Interviewer: What surface of the target does the binder cover?

Designer: The target is a helix-turn-helix domain-containing protein from Phascolarctobacterium. The binder, a nanobody, covers a largely hydrophobic helical face near its C-terminus, while CDR3 runs along its N-terminal strand and a nearby loop. All structures and binding effects here are computed, and none has been tested by experiment.

Interviewer: The target sequence is: MYDEIKLKGVGARIRNLRADQELTQFELAEKIGVSQTHLSNIECGRVQISLKLLLRIANVLERRLDYFLGLPSLPFADAAPQGSYTVEELGTLLQMLQLLKTTNH

The starting nanobody, numbered sequentially rather than by an antibody scheme, is: DVQLVESGGGLVQPGGSLRLSCAASGFTLSTHAMSWFRQAPGKEREFIGAIFPSGDTPYYADSEKGRFTISRDNSKNTLYLQMNSLRPEDTAVYYCAAMPPSSGVLRNFRAYWGQGTLVTVSS

Folding the sequences together gives this model.
Amino acid sequence: MYDEIKLKGVGARIRNLRADQELTQFELAEKIGVSQTHLSNIECGRVQISLKLLLRIANVLERRLDYFLGLPSLPFADAAPQGSYTVEELGTLLQMLQLLKTTNH
Amino acid sequence: DVQLVESGGGLVQPGGSLRLSCAASGFTLSTHAMSWFRQAPGKEREFIGAIFPSGDTPYYADSEKGRFTISRDNSKNTLYLQMNSLRPEDTAVYYCAAMPPSSGVLRNFRAYWGQGTLVTVSS
């Protein structure tokens, strides 16, 4: 028995918060070290975002990672790169929390 | 065909211990992230902890640290949950789950569940 888990709305949450802070796509793209075209593709959902890039966006926009993922408050500290987990381990834990959210709804 | 089968549930007295097993078939357990969840009657399912393919050190939800230990035996393709100092509020159906580990890119994924095993902690 299995569930298909869909990751929704990350790009839209990035766009909404960027716009609320009155940053253009070009300005945010420069701050995070990507092209404006790449950021545009991320925001519209055309391209999947890496966790490393999402962490940079979270730092620049000064929001916790759970905001961008639509998760309840995380039971562990935000993923600092020096934390106890590799990026892959953190991504997997976030998937488990997304599974839990989907199962409980 | 991926299957997860939990076993080892039953009735136990408060303060007792119980070891749950999750036998995996259709995939090699060490290539997946493995986790335990539970659901008490009338409550939402909750995360207990996980073990990653790259290591043997489990992660536990902050609320679950101290009494439960997750381990695996790759030669038996089996995940374990050791539960000690059991209390009546630990009464729940316990589920194991499997998913491929993240590659560092956030994407849609498939997660597999077992059917669960009931643990009842009562005098």

Each trial is compared with the best design so far, the reference. What does Met99Trp in the binder's CDR3 do?

Designer: It scores below the reference. Met99 rests against target Gln95 and Met96, and the tryptophan variant has no reliable pose. The rigid ring may be too bulky for this spot.

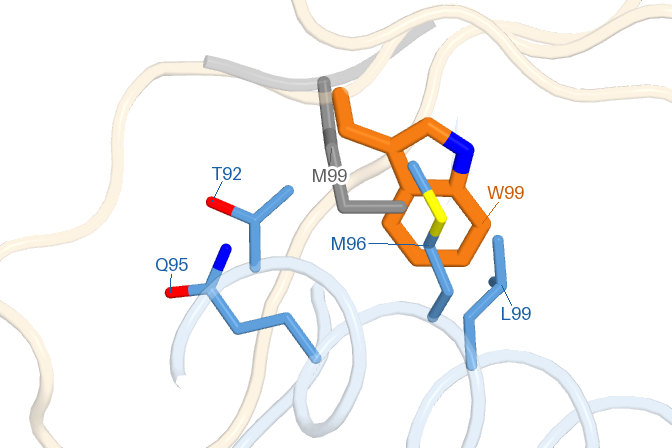
Met99Trp overlaid on the reference pose near target Gln95 and Met96, with the old side chain gray, the new one orange and target residues blue. These views use one predicted model apiece and draw its polar contacts as dashes; the discussion ignores those that don't recur across predictions.

Interviewer: And Asn108Phe, also in CDR3?

Designer: Predicted affinity decreases. Asn108 lies against target Lys6 and hydrogen-bonds to the backbone of Leu7. The variant cannot be placed confidently, but a phenylalanine side chain could not make that bond.

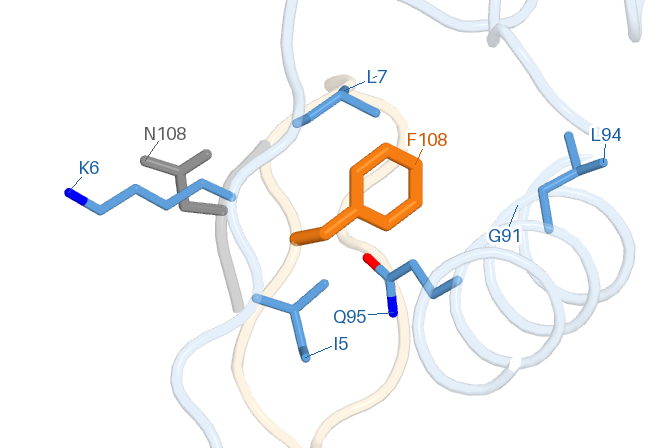
Asn108Phe overlaid on the reference pose, near target Ile5, Lys6 and Leu7.

Interviewer: What about Arg110Glu, further along the loop?

Designer: Computed binding goes down sharply. Arg110 sits against target Tyr2 and forms a salt bridge with Glu4. No dependable pose emerges with glutamate, which probably turns attraction into repulsion.

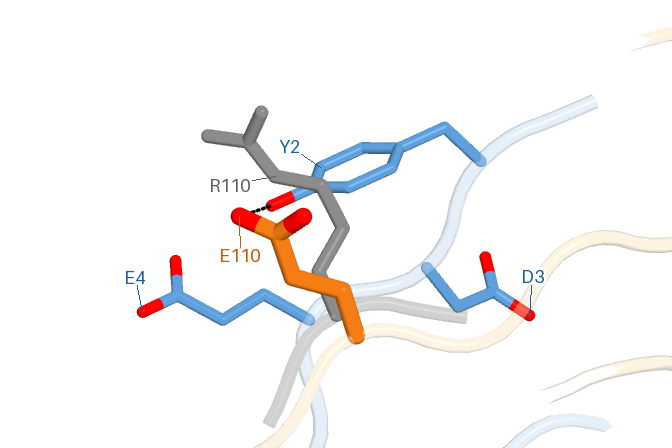
Arg110Glu beside target Tyr2, Asp3 and Glu4.

Interviewer: How does Tyr59Leu/Ser102Asn fare?

Designer: It scores about level, so the reference stays. In CDR2, leucine touches target Phe76, Tyr85 and Leu93, as tyrosine does. In CDR3, Asn102 keeps serine's contacts with target Gly91 and Thr92 and adds a hydrogen bond to Gln95. Binder Asp62 also reaches target Pro75 and Phe76, so extra contacts need not mean a better prediction.

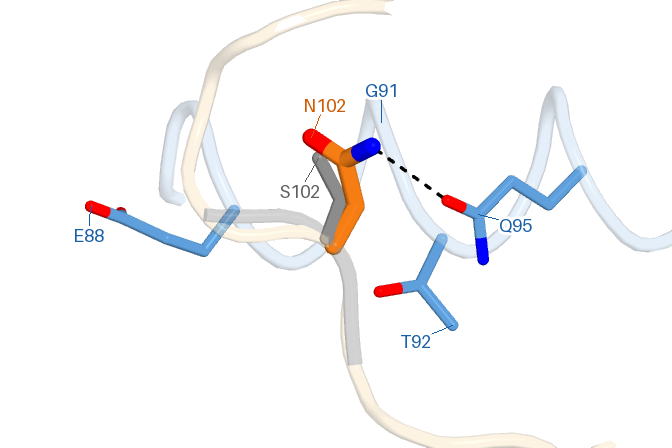
Ser102Asn beside target Gly91, Thr92 and Gln95.

Interviewer: What happens with Arg107Gly/Phe109Pro in CDR3?

Designer: The pair is predicted to destabilize the complex greatly. Arg107 touches target Gln48, while Phe109 pairs its backbone with target Ile5 and nestles among Ile5, Gln95 and Leu99. The variant's placement is uncertain. Proline lacks a backbone NH and could break the pairing, though glycine's flexibility may contribute.

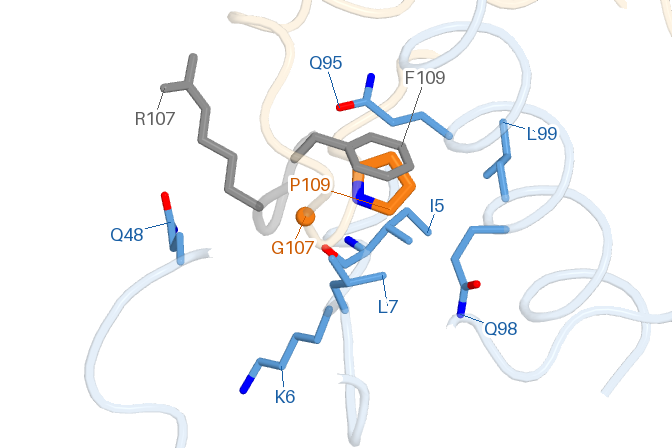
Arg107Gly/Phe109Pro overlaid on the reference pose, near target Ile5, Gln48, Gln95 and Leu99.

Interviewer: And Ala33Leu in CDR1?

Designer: That variant is a poorer predicted binder. Ala33 only grazes target Thr92 and Met96. There may be no room for leucine, though without a trustworthy pose that is a guess.

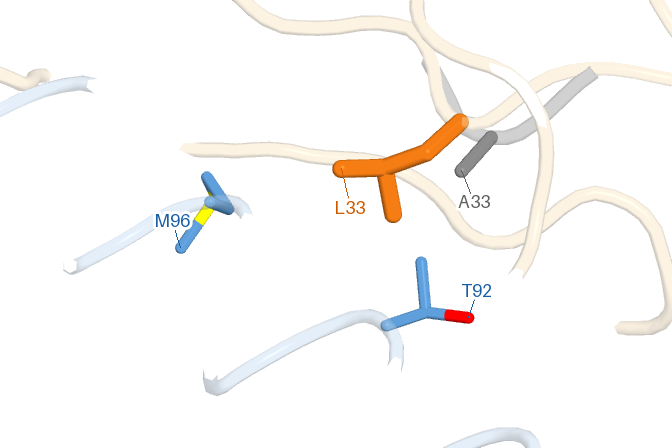
Ala33Leu beside target Thr92 and Met96.

Interviewer: What does Asn108Glu do?

Designer: It scores far below the reference, with no settled pose. Target Lys6 might seem to invite an acid, but glutamate, like phenylalanine, cannot donate a side-chain hydrogen bond to the target's Leu7 backbone. Its charge may also sit badly near target Glu4.

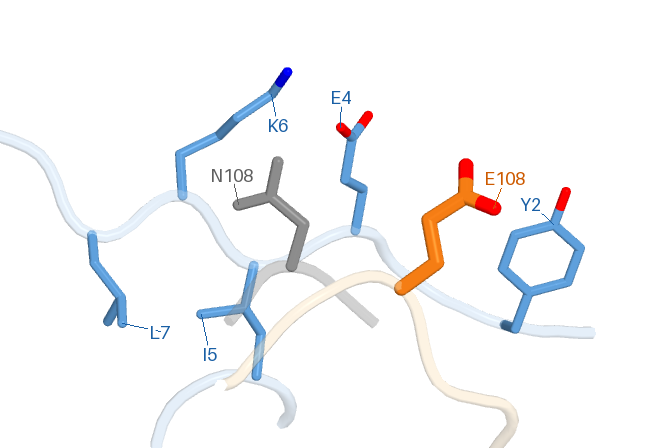
Asn108Glu beside target Glu4, Lys6 and Leu7.

Interviewer: How about Ser54His in CDR2?

Designer: Computed binding is essentially unchanged, and serine stays. Ser54 just brushes target Glu89 and histidine finds no lasting partner, which suggests a peripheral position.

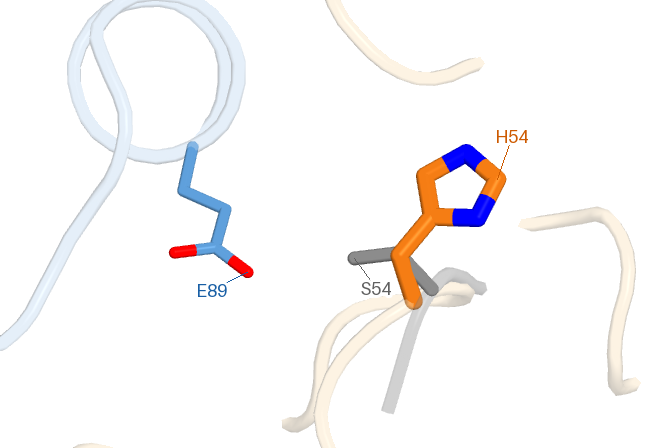
Ser54His beside target Glu89.

Interviewer: And Phe109Met?

Designer: Predicted affinity decreases. Methionine is still hydrophobic, but the variant has no convincing pose. The space between target Ile5, Gln95 and Leu99 may prefer a broad, flat ring.

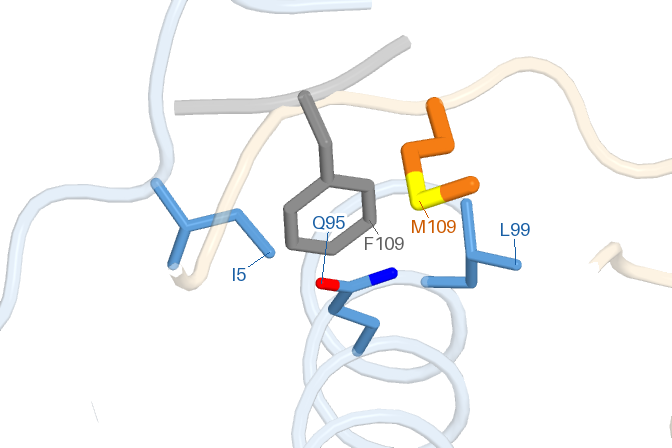
Phe109Met beside target Ile5, Gln95 and Leu99.

Interviewer: What comes of Arg107Ser?

Designer: It scores above the reference and takes its place. Arginine leans on target Gln48, whereas serine only skims Gln48 and Leu7. Elsewhere, binder Asp62 gains a backbone hydrogen bond with target Pro75. A smaller residue may let CDR3 settle more easily, but the local contacts do not explain the gain.

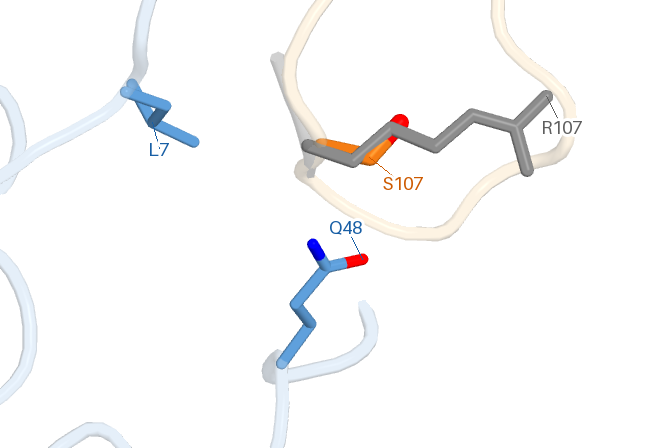
Arg107Ser beside target Leu7 and Gln48.

Interviewer: With Ser107 carried forward, what does Ala33Ser do?

Designer: Computed binding goes down. Serine sits more firmly against target Thr92 than alanine does, but binder Ser102 loses its packing there, and the bond from binder Asp62 to target Pro75 disappears. With leucine also scoring lower, this position seems to favor something small and nonpolar.

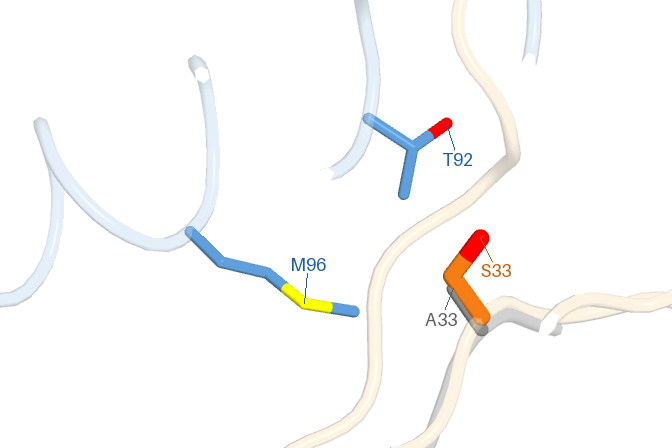
Ala33Ser beside target Thr92 and Met96.

Interviewer: And Ser102Thr/Phe109Glu?

Designer: It is a much poorer predicted binder, with no reliable placement. In the reference, Ser102 meets target Gly91 and Thr92, and Phe109 meets target Ile5, Gln95 and Gln98. Burying a charge in place of the ring is the likelier cause, but threonine's share cannot be separated.

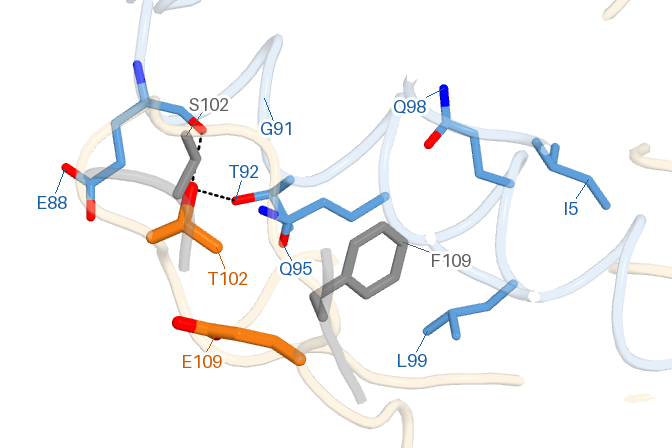
Ser102Thr/Phe109Glu beside target Ile5, Gly91, Thr92 and Gln95.

Interviewer: What about Arg110Val?

Designer: Predicted affinity decreases steeply, and the pose is unresolved. Valine cannot form the salt bridge with target Glu4 and offers Tyr2 less surface. Since a neutral residue is also costly, repulsion probably is not the whole explanation for Arg110Glu.

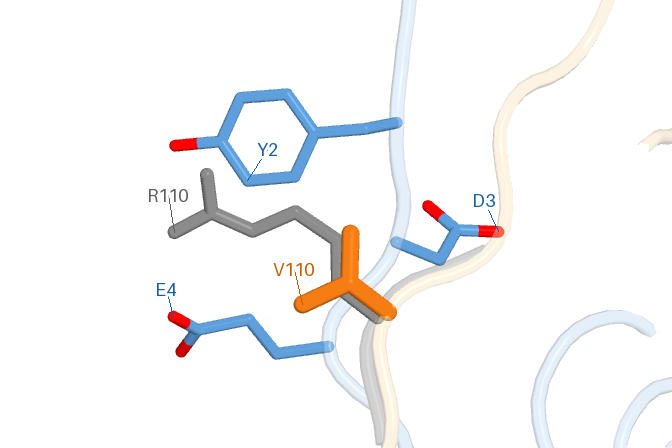
Arg110Val beside target Tyr2, Asp3 and Glu4.

Interviewer: How does Phe52Met/Val105Asp do?

Designer: It scores far below the reference. Phe52 in CDR2 covers target Glu89, Thr92 and Leu93, and Val105 in CDR3 touches target Gln48. The new contacts cannot be assigned with confidence. Losing the ring, adding a charge or both could be responsible.

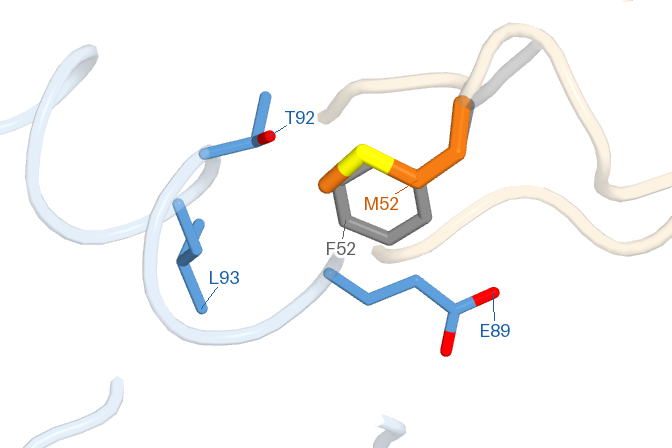
Phe52Met overlaid on the reference pose, near target Glu89, Thr92 and Leu93.

Interviewer: And Pro58Thr in CDR2?

Designer: This substitution is predicted to stabilize the complex and joins the reference. Proline has no steady contact, whereas Thr58 hydrogen-bonds through its backbone to target Tyr85. Binder Phe52 and Thr57 also gain contact with Tyr85, and Thr57 bonds to target Glu89, although binder Asp62 loses its bond to target Pro75. Removing proline restores a backbone NH and plausibly lets this segment fit the target better.

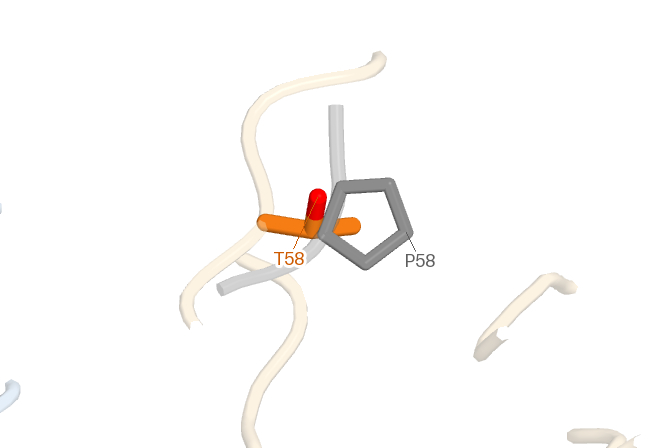
Pro58Thr, with no target residue close enough to be drawn.

Interviewer: What does Leu106His/Asn108Met do in CDR3?

Designer: Computed binding goes down a long way, leaving no clear pose. Leu106 pairs its backbone with target Ile49 and touches Gly91, where histidine may be too polar. Methionine cannot reproduce asparagine's bond to target Leu7. Either change could account for the loss.

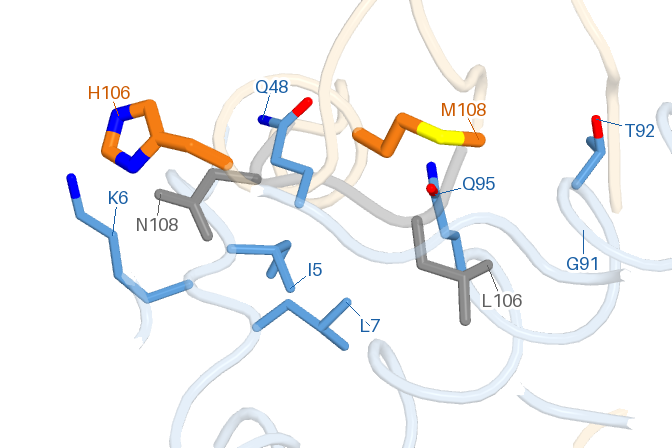
Leu106His/Asn108Met overlaid on the reference pose, near target Lys6, Leu7, Gln48 and Gly91.

Interviewer: And Gly104Lys, in the same loop?

Designer: It scores below the reference. The backbone bond to target Leu51 survives, but binder Phe47 loses its packing against target Leu93, as does binder Ser102 against target Thr92. Accommodating a side chain here may shift the binder on the helix.

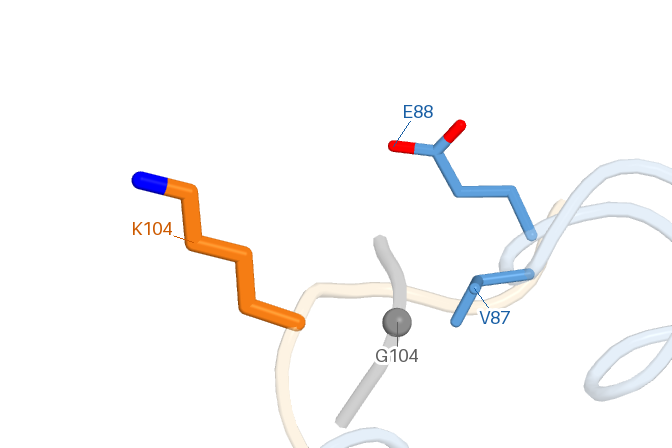
Gly104Lys beside target Val87 and Glu88.

Interviewer: What about Ser35Gly/Asp56Gly?

Designer: Predicted affinity increases, and both are kept. In CDR1, Ser35 rests on target Met96, while glycine hardly reaches it and the binder's framework Phe37 now makes contact with that methionine. Position 56 in CDR2 has no stable contact before or after. Gly35 may make room, or Gly56 may relax the CDR2 turn, and the trial cannot tell these apart.

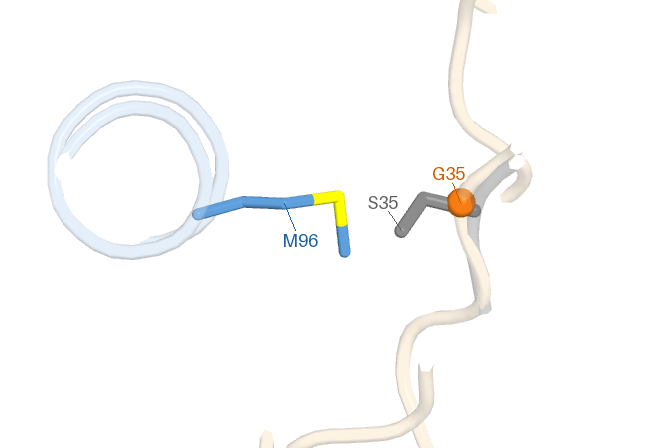
Ser35Gly beside target Met96.

Interviewer: Which design ranks highest overall?

Designer: The one carrying Ser35Gly/Asp56Gly/Pro58Thr/Arg107Ser. It scores far above the start, though its predicted interface is only moderately confident.

Its sequence is: DVQLVESGGGLVQPGGSLRLSCAASGFTLSTHAMGWFRQAPGKEREFIGAIFPSGGTTYYADSEKGRFTISRDNSKNTLYLQMNSLRPEDTAVYYCAAMPPSSGVLSNFRAYWGQGTLVTVSS

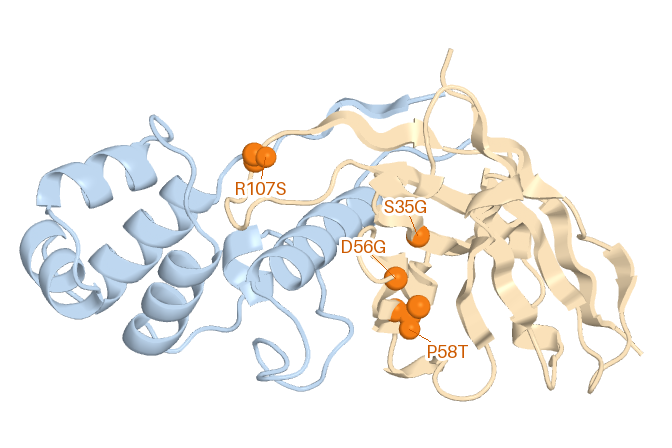
The final complex, with the target pale blue, the binder pale orange and side chains that differ from the start as orange spheres.

Interviewer: So what does this target want from a binder?

Designer: The predictions favor a CDR3 that pairs backbone to backbone with the target: binder Phe109, Ala111 and Trp113 with target Ile5, Asp3 and Met1, and binder Gly104 and Leu106 with target Leu51 and Ile49. Along that loop they favor asparagine's hydrogen bond at 108, an aromatic ring at 109 and arginine at 110, facing target Glu4.

Over target Leu93, Met96, Leu99 and Leu100, the best model lays a hydrophobic cover of binder Phe37, Phe47, Phe52, Tyr59 and Met99. Around it, the predictions prefer threonine to proline at 58, serine to arginine at 107, and glycines at 35 and 56 taken together. They disfavor added bulk at binder positions 33, 99 and 104, acidic residues at 108 and 110, and probably an acid or proline at 109.